# Substitutions in a nanobody directed at ribosomal silencing factor RsfS

The target is the ribosomal silencing factor RsfS from Spirochaetota, a member of a protein family that keeps the large and small ribosomal subunits from joining. The site considered here spans strands, neighbouring loops and a helical segment, and presents aromatic and aliphatic side chains alongside polar and charged ones.

Target sequence: MSDAGTKQLVAEIARFITDHKGKDPVVIDVSEQAGWTDFFVVATVMSLGHLKGITRELWSFLKERNVEVFNRHKGVAGDGWELIDCGSIIIHLMSEELRDFYALEKLWHKGEKVDFLKVALEDKEPLV

The binder is a nanobody (VHH) of 112 residues.

Starting sequence: EVQLVESGGGLVQAGGSLRLSCVASGITISNVIMAWYRQPPGNERDWVATILADFTFYADSVKGRFTVSRDNAKNTLYLQMNSLEPEDTATYYCWDNLNNIWGQGTLVTVSS

Computed backbone of the complex, before any changes:
Amino acid sequence: MSDAGTKQLVAEIARFITDHKGKDPVVIDVSEQAGWTDFFVVATVMSLGHLKGITRELWSFLKERNVEVFNRHKGVAGDGWELIDCGSIIIHLMSEELRDFYALEKLWHKGEKVDFLKVALEDKEPLV
Amino acid sequence: EVQLVESGGGLVQAGGSLRLSCVASGITISNVIMAWYRQPPGNERDWVATILADFTFYADSVKGRFTVSRDNAKNTLYLQMNSLEPEDTATYYCWDNLNNIWGQGTLVTVSS
């Protein structure tokens, strides 16, 4: 089970994406199936320009919170998909077409969707 | 019926290399999440590497030494293991996320 600090952070990320016009963000707790991460965040972007803009803003958001972004991955899934690896959180910003094709939120047999709006009202760990 | 068959394991000296293969049948691997896990003798199964579309992810203990890849035409997942260490000794399993199916495993023994 993922810890409360990570669950709080993933909720903040999902809200940030919503605030920057990312569509239909979904947070999936994959910690019981995946050995390599705890959460997927999946959201739809409307254009390559939107993708690039949201990605740039998200990098700044993560930097301000001292969240490490890893370069554990190699390759790019093509235009319209940006992956940001925060270790226990993997962020996927995808065009509608790619999101529909890969259907990441449907690949996790034991994954649970997280009501990220509710998580922010429950607990917060002090940020350092 | 989905089946995954690993091969390529064996005995190798420390510093050596092996390439593991996982041939899939009953599923097309190009659009699913596939992974390698390993189970050291007397221990729990540990994650090694994941491939998702063209993205690959690695456990810290193997980063820089192991490479996961796939050949969609052969419906085969690979794990290239370089600079092997005795701590890499384990039975290696491939895993299909969509169906939660595991292969039978292939044993890798790394001697000092």

Residues are numbered sequentially along each chain, not by an antibody scheme. All structures and all effects on binding are computed rather than measured.

In the starting model, the binder's first complementarity-determining region (CDR1) and CDR3 meet the helical segment around target Phe101, Leu107 and Trp108. CDR2 covers the strand residues Trp81 and Leu83 and the loop from His73 to Ala77, and joins the framework in contacting target Trp36. Each variant is made from, and compared with, the best design so far, called the baseline.

## 1. Ile33Gly/Asn97Leu

With Ile33Gly/Asn97Leu, the predicted association with the target deteriorates. In the baseline, binder Ile33 in CDR1 and Asn97 in CDR3 both rest against target Leu107 and Trp108. Glycine removes a branched nonpolar side chain, while leucine replaces an amide with hydrocarbon. The variant has no reliably modelled binding position, and the two effects cannot be separated. Neither substitution is kept.

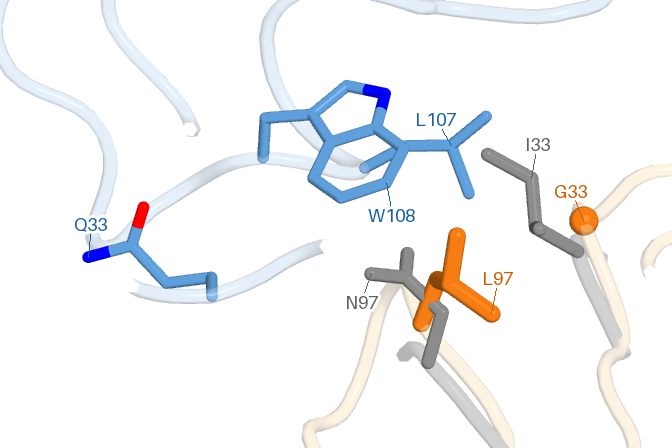
Ile33Gly and Asn97Leu near target Gln33, Leu107 and Trp108, with old side chains in gray, new ones in orange and target residues in blue. Only one of the repeated predictions is pictured each time, with dashes for its possible hydrogen bonds; the text goes by what most predictions agree on, which may be fewer bonds.

## 2. Thr50Asn

Relative to the baseline, Thr50Asn is predicted to disfavor complex formation. Binder Thr50 in CDR2 lies against target Trp36. Asparagine lacks the threonine methyl group and carries a more polar amide, which may be a poorer neighbour for the indole ring. Its contacts cannot be assigned with confidence, and Thr50 stays.

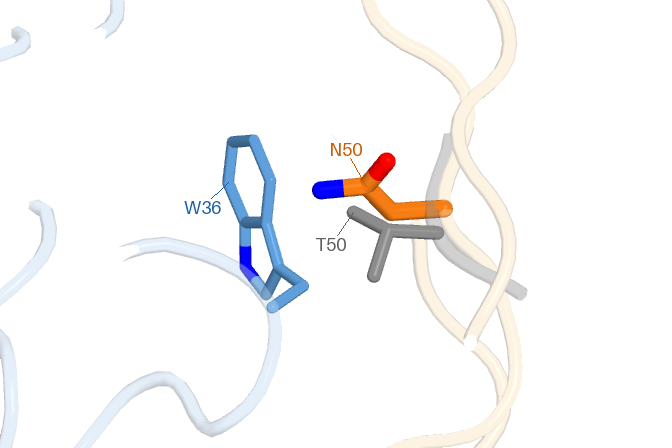
Thr50Asn beside target Trp36.

## 3. Ile33Gly

Ile33Gly alone makes predicted binding weaker. No dependable model of the complex emerges, but glycine has no side chain to replace the contact of Ile33 with target Leu107 and Trp108, and it may also loosen CDR1. This substitution could therefore account for the loss in variant 1, leaving the effect of Asn97Leu unknown. Ile33 is retained.

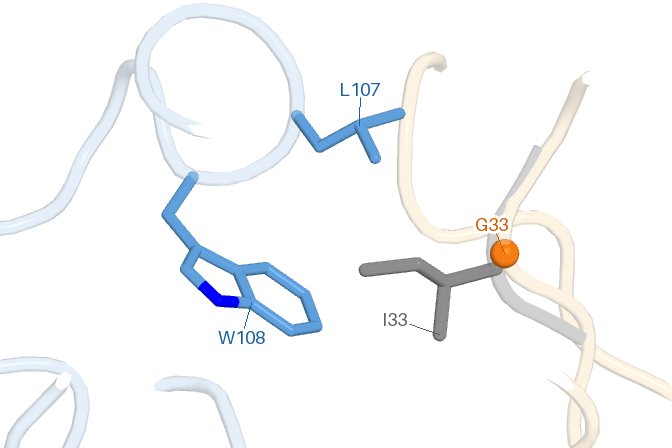
Ile33Gly beside target Leu107 and Trp108.

## 4. Phe55Leu/Asn97Glu

In the case of Phe55Leu/Asn97Glu, computed binding suffers. Binder Phe55 in CDR2 reaches from target His73, Gly75, Val76 and Ala77 across to Trp81 and Leu83, a span that leucine may cover less well. Glutamate at binder position 97 would bring a charge toward the nonpolar target residues Leu107 and Trp108. Either could be responsible, since the variant's placement is uncertain, and both are dropped.

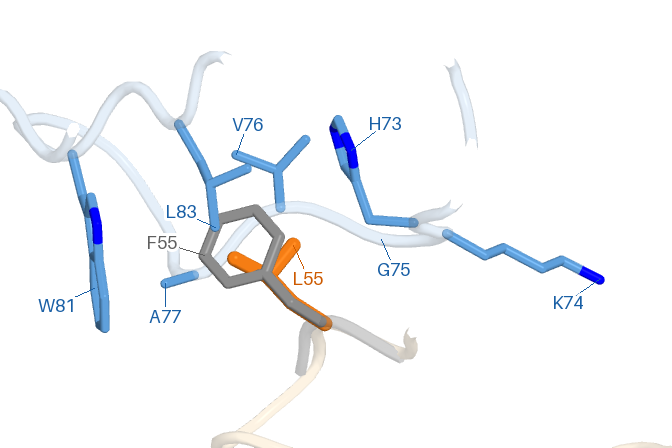
Phe55Leu, overlaid on the baseline pose, with target His73 to Ala77, Trp81 and Leu83.

## 5. Leu52Val/Phe55Val

Against the target, the Leu52Val/Phe55Val form is predicted to perform worse than the baseline. Both original CDR2 residues touch target Trp81, with Phe55 also covering Leu83 and the adjacent loop. Valine is nonpolar but shorter, so lost reach is a plausible cause, although no trustworthy structure confirms this or singles out either position. The baseline is unchanged.

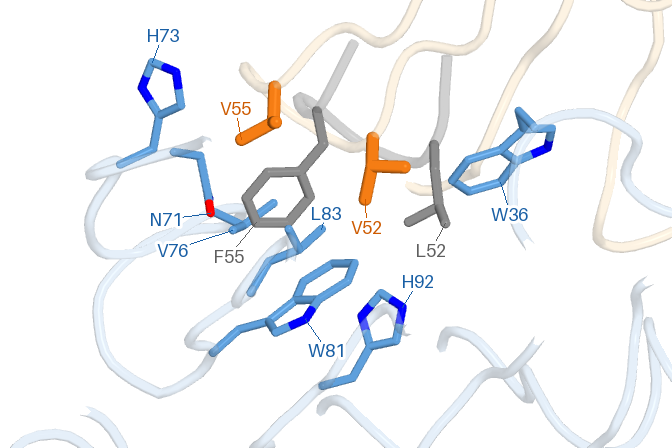
Leu52Val and Phe55Val among target residues including Trp36, Val76, Trp81 and Leu83.

## 6. Phe57Met/Asn100Ser

Carrying Phe57Met/Asn100Ser, the nanobody is expected to bind more loosely. Binder Phe57 in CDR2 contacts target Trp36, His73 and Leu83, whereas Asn100 in CDR3 has no persistent partner on the target. Methionine may fill the space of the flat ring less well, but the new contacts are unresolved and the serine could also contribute. The pair is discarded.

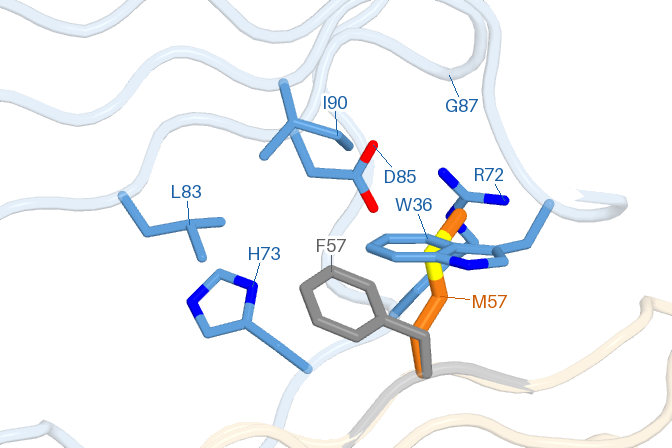
Phe57Met, overlaid on the baseline pose, near target Trp36, His73, Leu83 and Asp85.

## 7. Leu52Tyr/Phe57Ile

With Leu52Tyr/Phe57Ile, the modelled association weakens. Tyrosine puts a larger, hydroxyl-bearing ring where binder Leu52 meets target Trp81, and isoleucine removes the ring that lies against target Trp36, His73 and Leu83. Crowding at one CDR2 position or poorer packing at the other is possible, but the complex is too uncertain to tell. Neither change is carried forward.

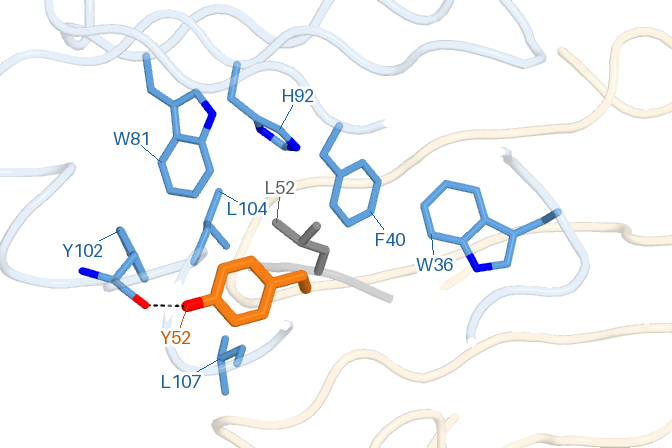
Leu52Tyr among target residues including Phe40, Trp81, Tyr102 and Leu104.

## 8. Phe57His

Compared with the baseline, Phe57His is computed to make complex formation less favorable. Histidine keeps a flat ring but is smaller and more polar, so it may give up nonpolar contact with target Trp36, His73 and Leu83 without gaining a compensating interaction. The variant cannot be positioned reliably, and the baseline stands.

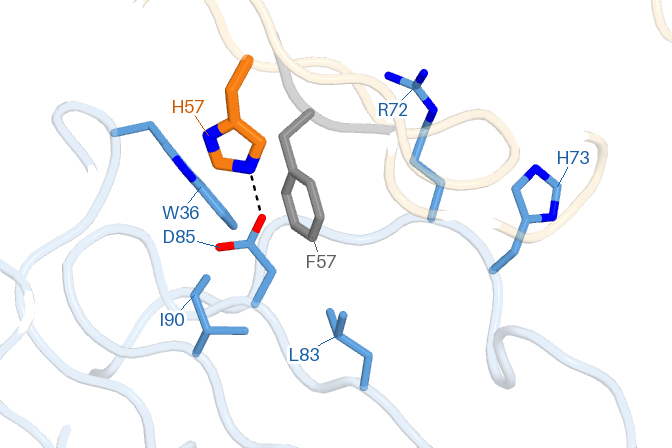
Phe57His near target Trp36, His73, Leu83 and Asp85.

## 9. Asn100Tyr

Asn100Tyr weakens predicted binding. Binder Asn100 in CDR3 makes no steady contact with the target, and the tyrosine variant yields no well-defined complex, so contacts do not explain the result. An indirect effect on the shape of CDR3 is one possibility. Asn100 is kept.

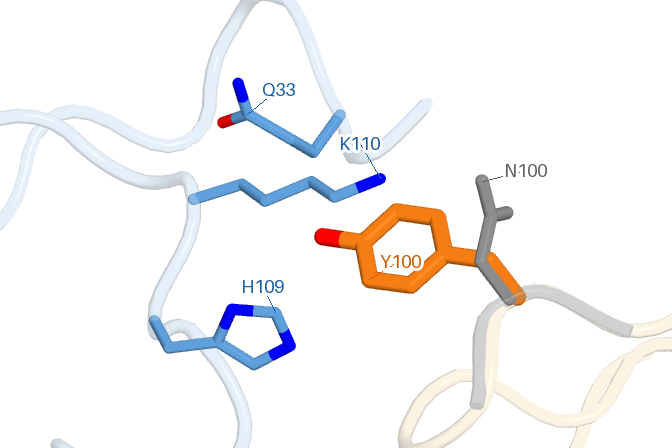
Asn100Tyr with target Gln33, His109 and Lys110.

## 10. Ile33Val/Asp54Gly

For Ile33Val/Asp54Gly, binding is predicted to suffer. Valine shortens the CDR1 side chain that meets target Leu107 and Trp108. Binder Asp54 only grazes target Lys74, Gly75 and Val76, but glycine there could make CDR2 more flexible. Without a credible bound structure, neither explanation can be preferred, and the variant is set aside.

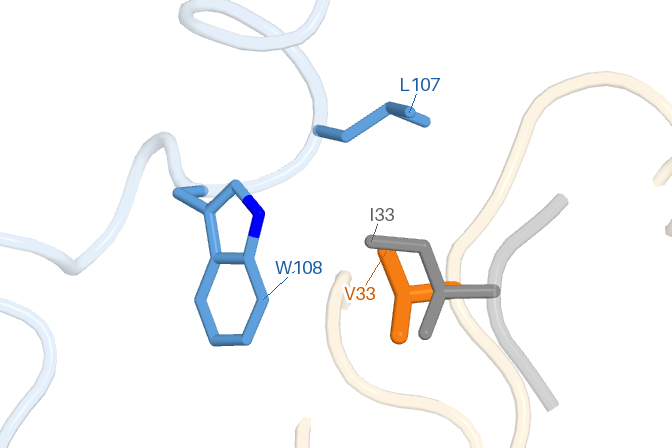
Ile33Val beside target Leu107 and Trp108.

## 11. Ala53Ile/Tyr58Phe

The Ala53Ile/Tyr58Phe form is expected to fare worse against the target than the baseline. In CDR2, the methyl group of Ala53 sits against target Trp81 and Tyr102, while Tyr58 only brushes target Arg72. Isoleucine may be too bulky beside those rings, although loss of the Tyr58 hydroxyl could matter too. The new arrangement is undetermined, and neither substitution is adopted.

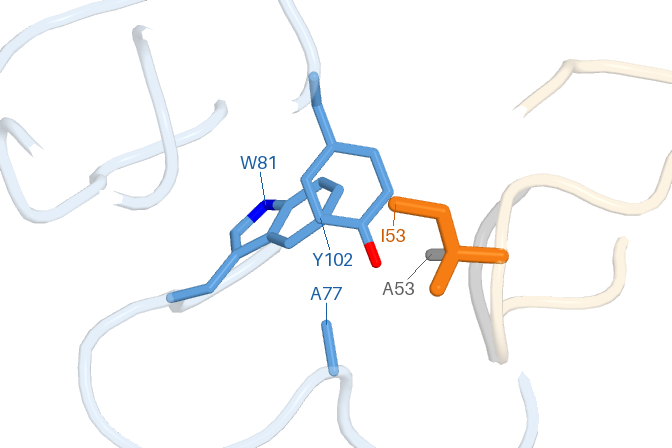
Ala53Ile, overlaid on the baseline pose, with target Ala77, Trp81 and Tyr102.

## 12. Thr56Glu

The nanobody bearing Thr56Glu is predicted to bind about as well as the baseline. Binder Thr56 in CDR2 has only marginal contact with target Arg72, His73 and Lys74. Glu56 lies against Lys74 and forms a backbone-to-backbone hydrogen bond with it. That bond does not use the carboxylate, and no salt bridge appears, which may explain why the added charge brings no clear benefit. The starting design remains the baseline.

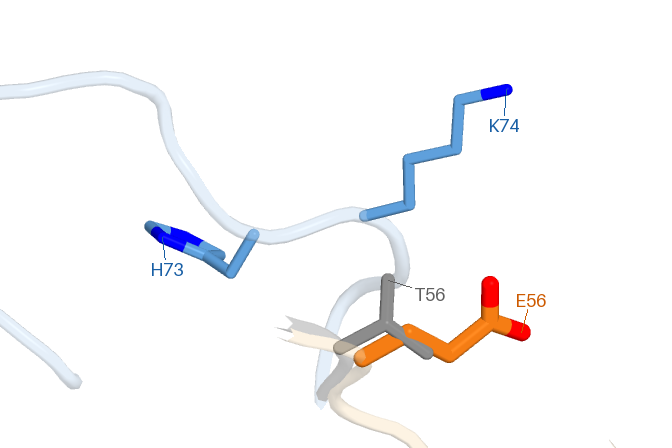
Thr56Glu beside target His73 and Lys74.

## 13. Phe57Lys

With Phe57Lys, the predicted association improves. Where binder Phe57 touches target Trp36, His73 and Leu83, Lys57 keeps the Trp36 contact and forms a salt bridge with Asp85 on a target strand. Lysine appears to suit this mixed surface because its hydrocarbon stem can lie along the indole while its charged tip reaches the carboxylate. Methionine, isoleucine and the mostly neutral histidine offer no equivalent charge pair in exchange for the phenyl ring.

Neighbouring binder residues adjust as well. Leu52 gains contact with target Tyr102 and Leu104, while Phe55 gains Asp85 and loses His73, Ala77 and Trp81. The Phe57Lys variant becomes the baseline.

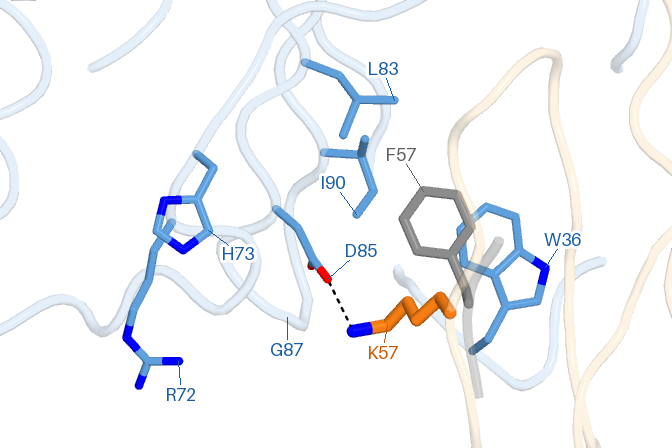
Phe57Lys near target Trp36, His73, Leu83 and Asp85.

## 14. Lys57Gly/Asn99Asp

Relative to the new baseline, Lys57Gly/Asn99Asp is predicted to disfavor complex formation strongly. Glycine can supply neither the salt bridge to target Asp85 nor the side-chain contact with Trp36. Binder Asn99 in CDR3 has no stable target contact, but aspartate changes the charge of that loop. The complex is poorly defined, and the loss cannot be assigned to position 57 alone. Both substitutions are rejected.

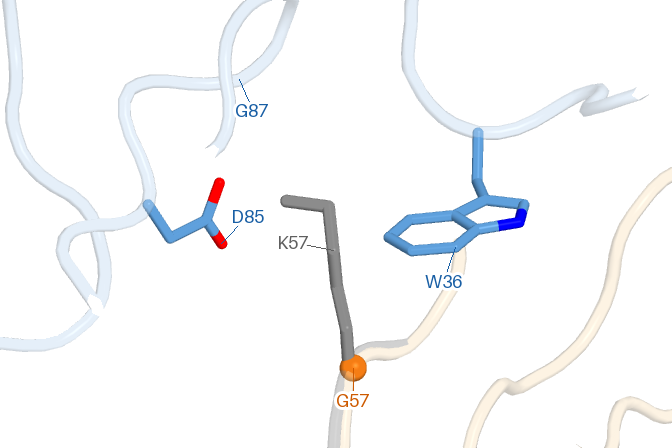
Lys57Gly, overlaid on the baseline pose, with target Trp36, Asp85 and Gly87.

## 15. Asn99Arg

Asn99Arg makes computed binding much weaker. Contacts offer no explanation, since binder Asn99 does not consistently touch the target and the arginine variant cannot be placed with confidence. A long, charged side chain may disturb the conformation of CDR3. This sensitivity also suggests that Asn99Asp could have contributed to the loss in variant 14. Asn99 stays.

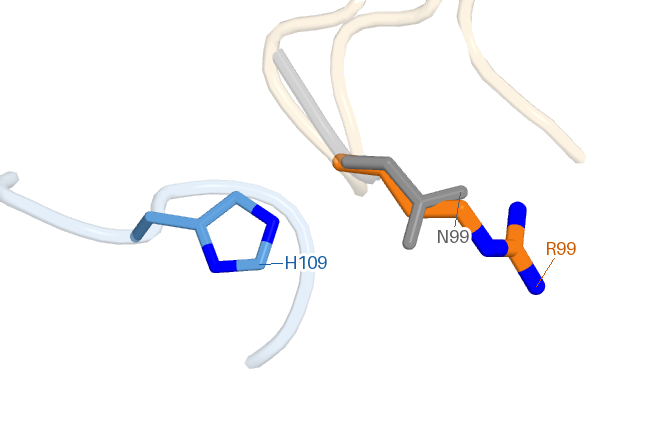
Asn99Arg, overlaid on the baseline pose, with target His109.

## 16. Asp54Ser/Asn97Met

In the case of Asp54Ser/Asn97Met, predicted binding improves greatly. In the baseline, binder Asp54 in CDR2 hydrogen-bonds to the backbone of target Ala77. Ser54 instead bonds to the backbone of Val76, through both its own backbone and its side chain. A small, neutral hydroxyl may approach this loop more easily than a carboxylate.

In CDR3, Asn97 hydrogen-bonds to the backbone of target Leu107 and touches Leu107 and Trp108. Met97 gives up that bond and lies against Ala34, Trp36 and Trp108, where its flexible, nonpolar chain plausibly fills the space between loop and helix. Elsewhere, binder Ile33 exchanges target Trp108 for Leu104, and binder Trp95 gains contact with target Gln33. The share due to each substitution is unknown, and both join Lys57 in the new baseline.

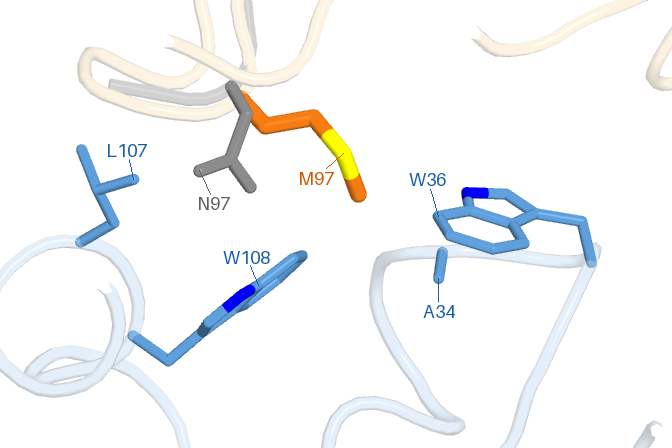
Asn97Met among target Ala34, Trp36, Leu107 and Trp108.

## 17. Asn99His

Against the target, the Asn99His form is predicted to perform far worse than the baseline. Again no steady contact is lost at this CDR3 position, and no reliable complex is available to explain the result. Because aspartate, arginine and histidine all accompany large losses despite their different chemistry, asparagine may help to shape the loop. It is retained.

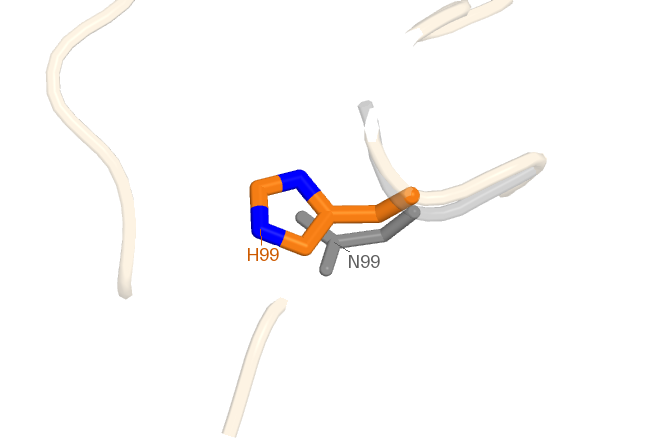
Asn99His, overlaid on the baseline pose, with no target residue close enough to be drawn.

## 18. Thr50Met

Carrying Thr50Met, the nanobody is expected to bind much like the baseline. Met50 in CDR2 touches target Trp36, as threonine does. Binder Ile33 gains contact with that tryptophan while Lys57 loses it, suggesting that packing is merely redistributed. Taken with Thr50Asn, this implies that the position accepts a longer nonpolar chain more readily than an amide. The baseline keeps Thr50.

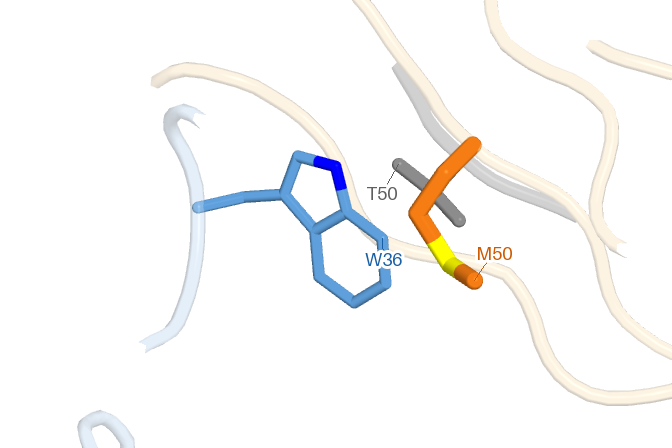
Thr50Met beside target Trp36.

## 19. Asn31Leu/Ser54Asp

With Asn31Leu/Ser54Asp, the modelled association deteriorates sharply. Binder Leu31 in CDR1 meets target Phe101 and Tyr102, just as Asn31 does. Restoring Asp54 replaces the hydrogen bonds to target Val76 with the earlier bond to the Ala77 backbone, and binder Ile33 and Leu52 both lose contact with target Leu104. These changes suggest that Ser54 matters, although an effect of Leu31 cannot be excluded. Neither substitution is kept.

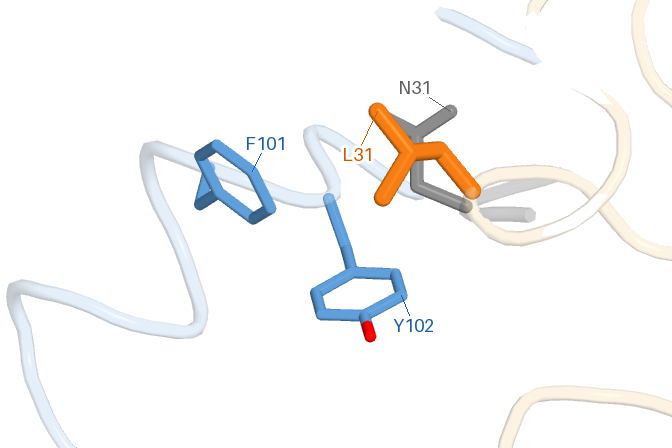
Asn31Leu beside target Phe101 and Tyr102.

## The resulting design and the preferences of the site

The best design overall is variant 16, which differs from the start by Asp54Ser/Phe57Lys/Asn97Met. It is predicted to bind far better than the starting nanobody, and its interface is modelled with moderate confidence.

Final sequence: EVQLVESGGGLVQAGGSLRLSCVASGITISNVIMAWYRQPPGNERDWVATILASFTKYADSVKGRFTVSRDNAKNTLYLQMNSLEPEDTATYYCWDMLNNIWGQGTLVTVSS

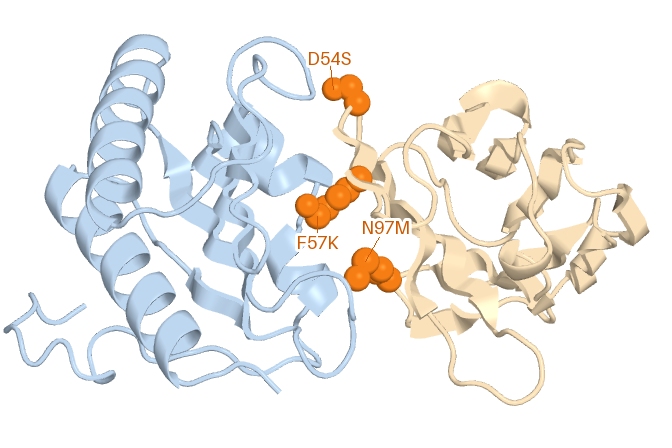
The whole final complex, with the target in pale blue, the binder in pale orange and the side chains of Ser54, Lys57 and Met97 as orange spheres.

The predictions favor a largely nonpolar binding face with precisely placed polar groups. In CDR2, Leu52 covers target Trp81, Tyr102 and Leu104, the small Ala53 fits against Val76 and Trp81, and Phe55 lies on Leu83 and Asp85. In CDR1, Asn31 meets target Phe101 and Tyr102, and Ile33 meets Phe40 and Leu104. Binder Trp47, Thr50, Lys57 and Met97 gather around target Trp36. Binder Tyr37 hydrogen-bonds to the backbone of target Ala34, binder Trp95 lies along the same loop, and binder Leu98 touches target Leu107.

The best isolated gain comes from lysine at binder position 57, whose long, positively charged side chain pairs with target Asp85. The predictions also favor a small, neutral hydrogen-bonding residue at position 54 together with a flexible nonpolar one at position 97, a benefit seen only as a pair.

They disfavor removing the side chain at binder position 33, placing asparagine at 50, or exchanging the ring at 57 for a residue that lacks a firm positive charge. Paired substitutions argue more tentatively against shortening positions 52 and 55, enlarging 52 or 53, and returning aspartate to 54. They also favor leaving binder Asn99 and Asn100 in place: neither has a steady target contact, yet every variant that alters one is predicted to bind more weakly.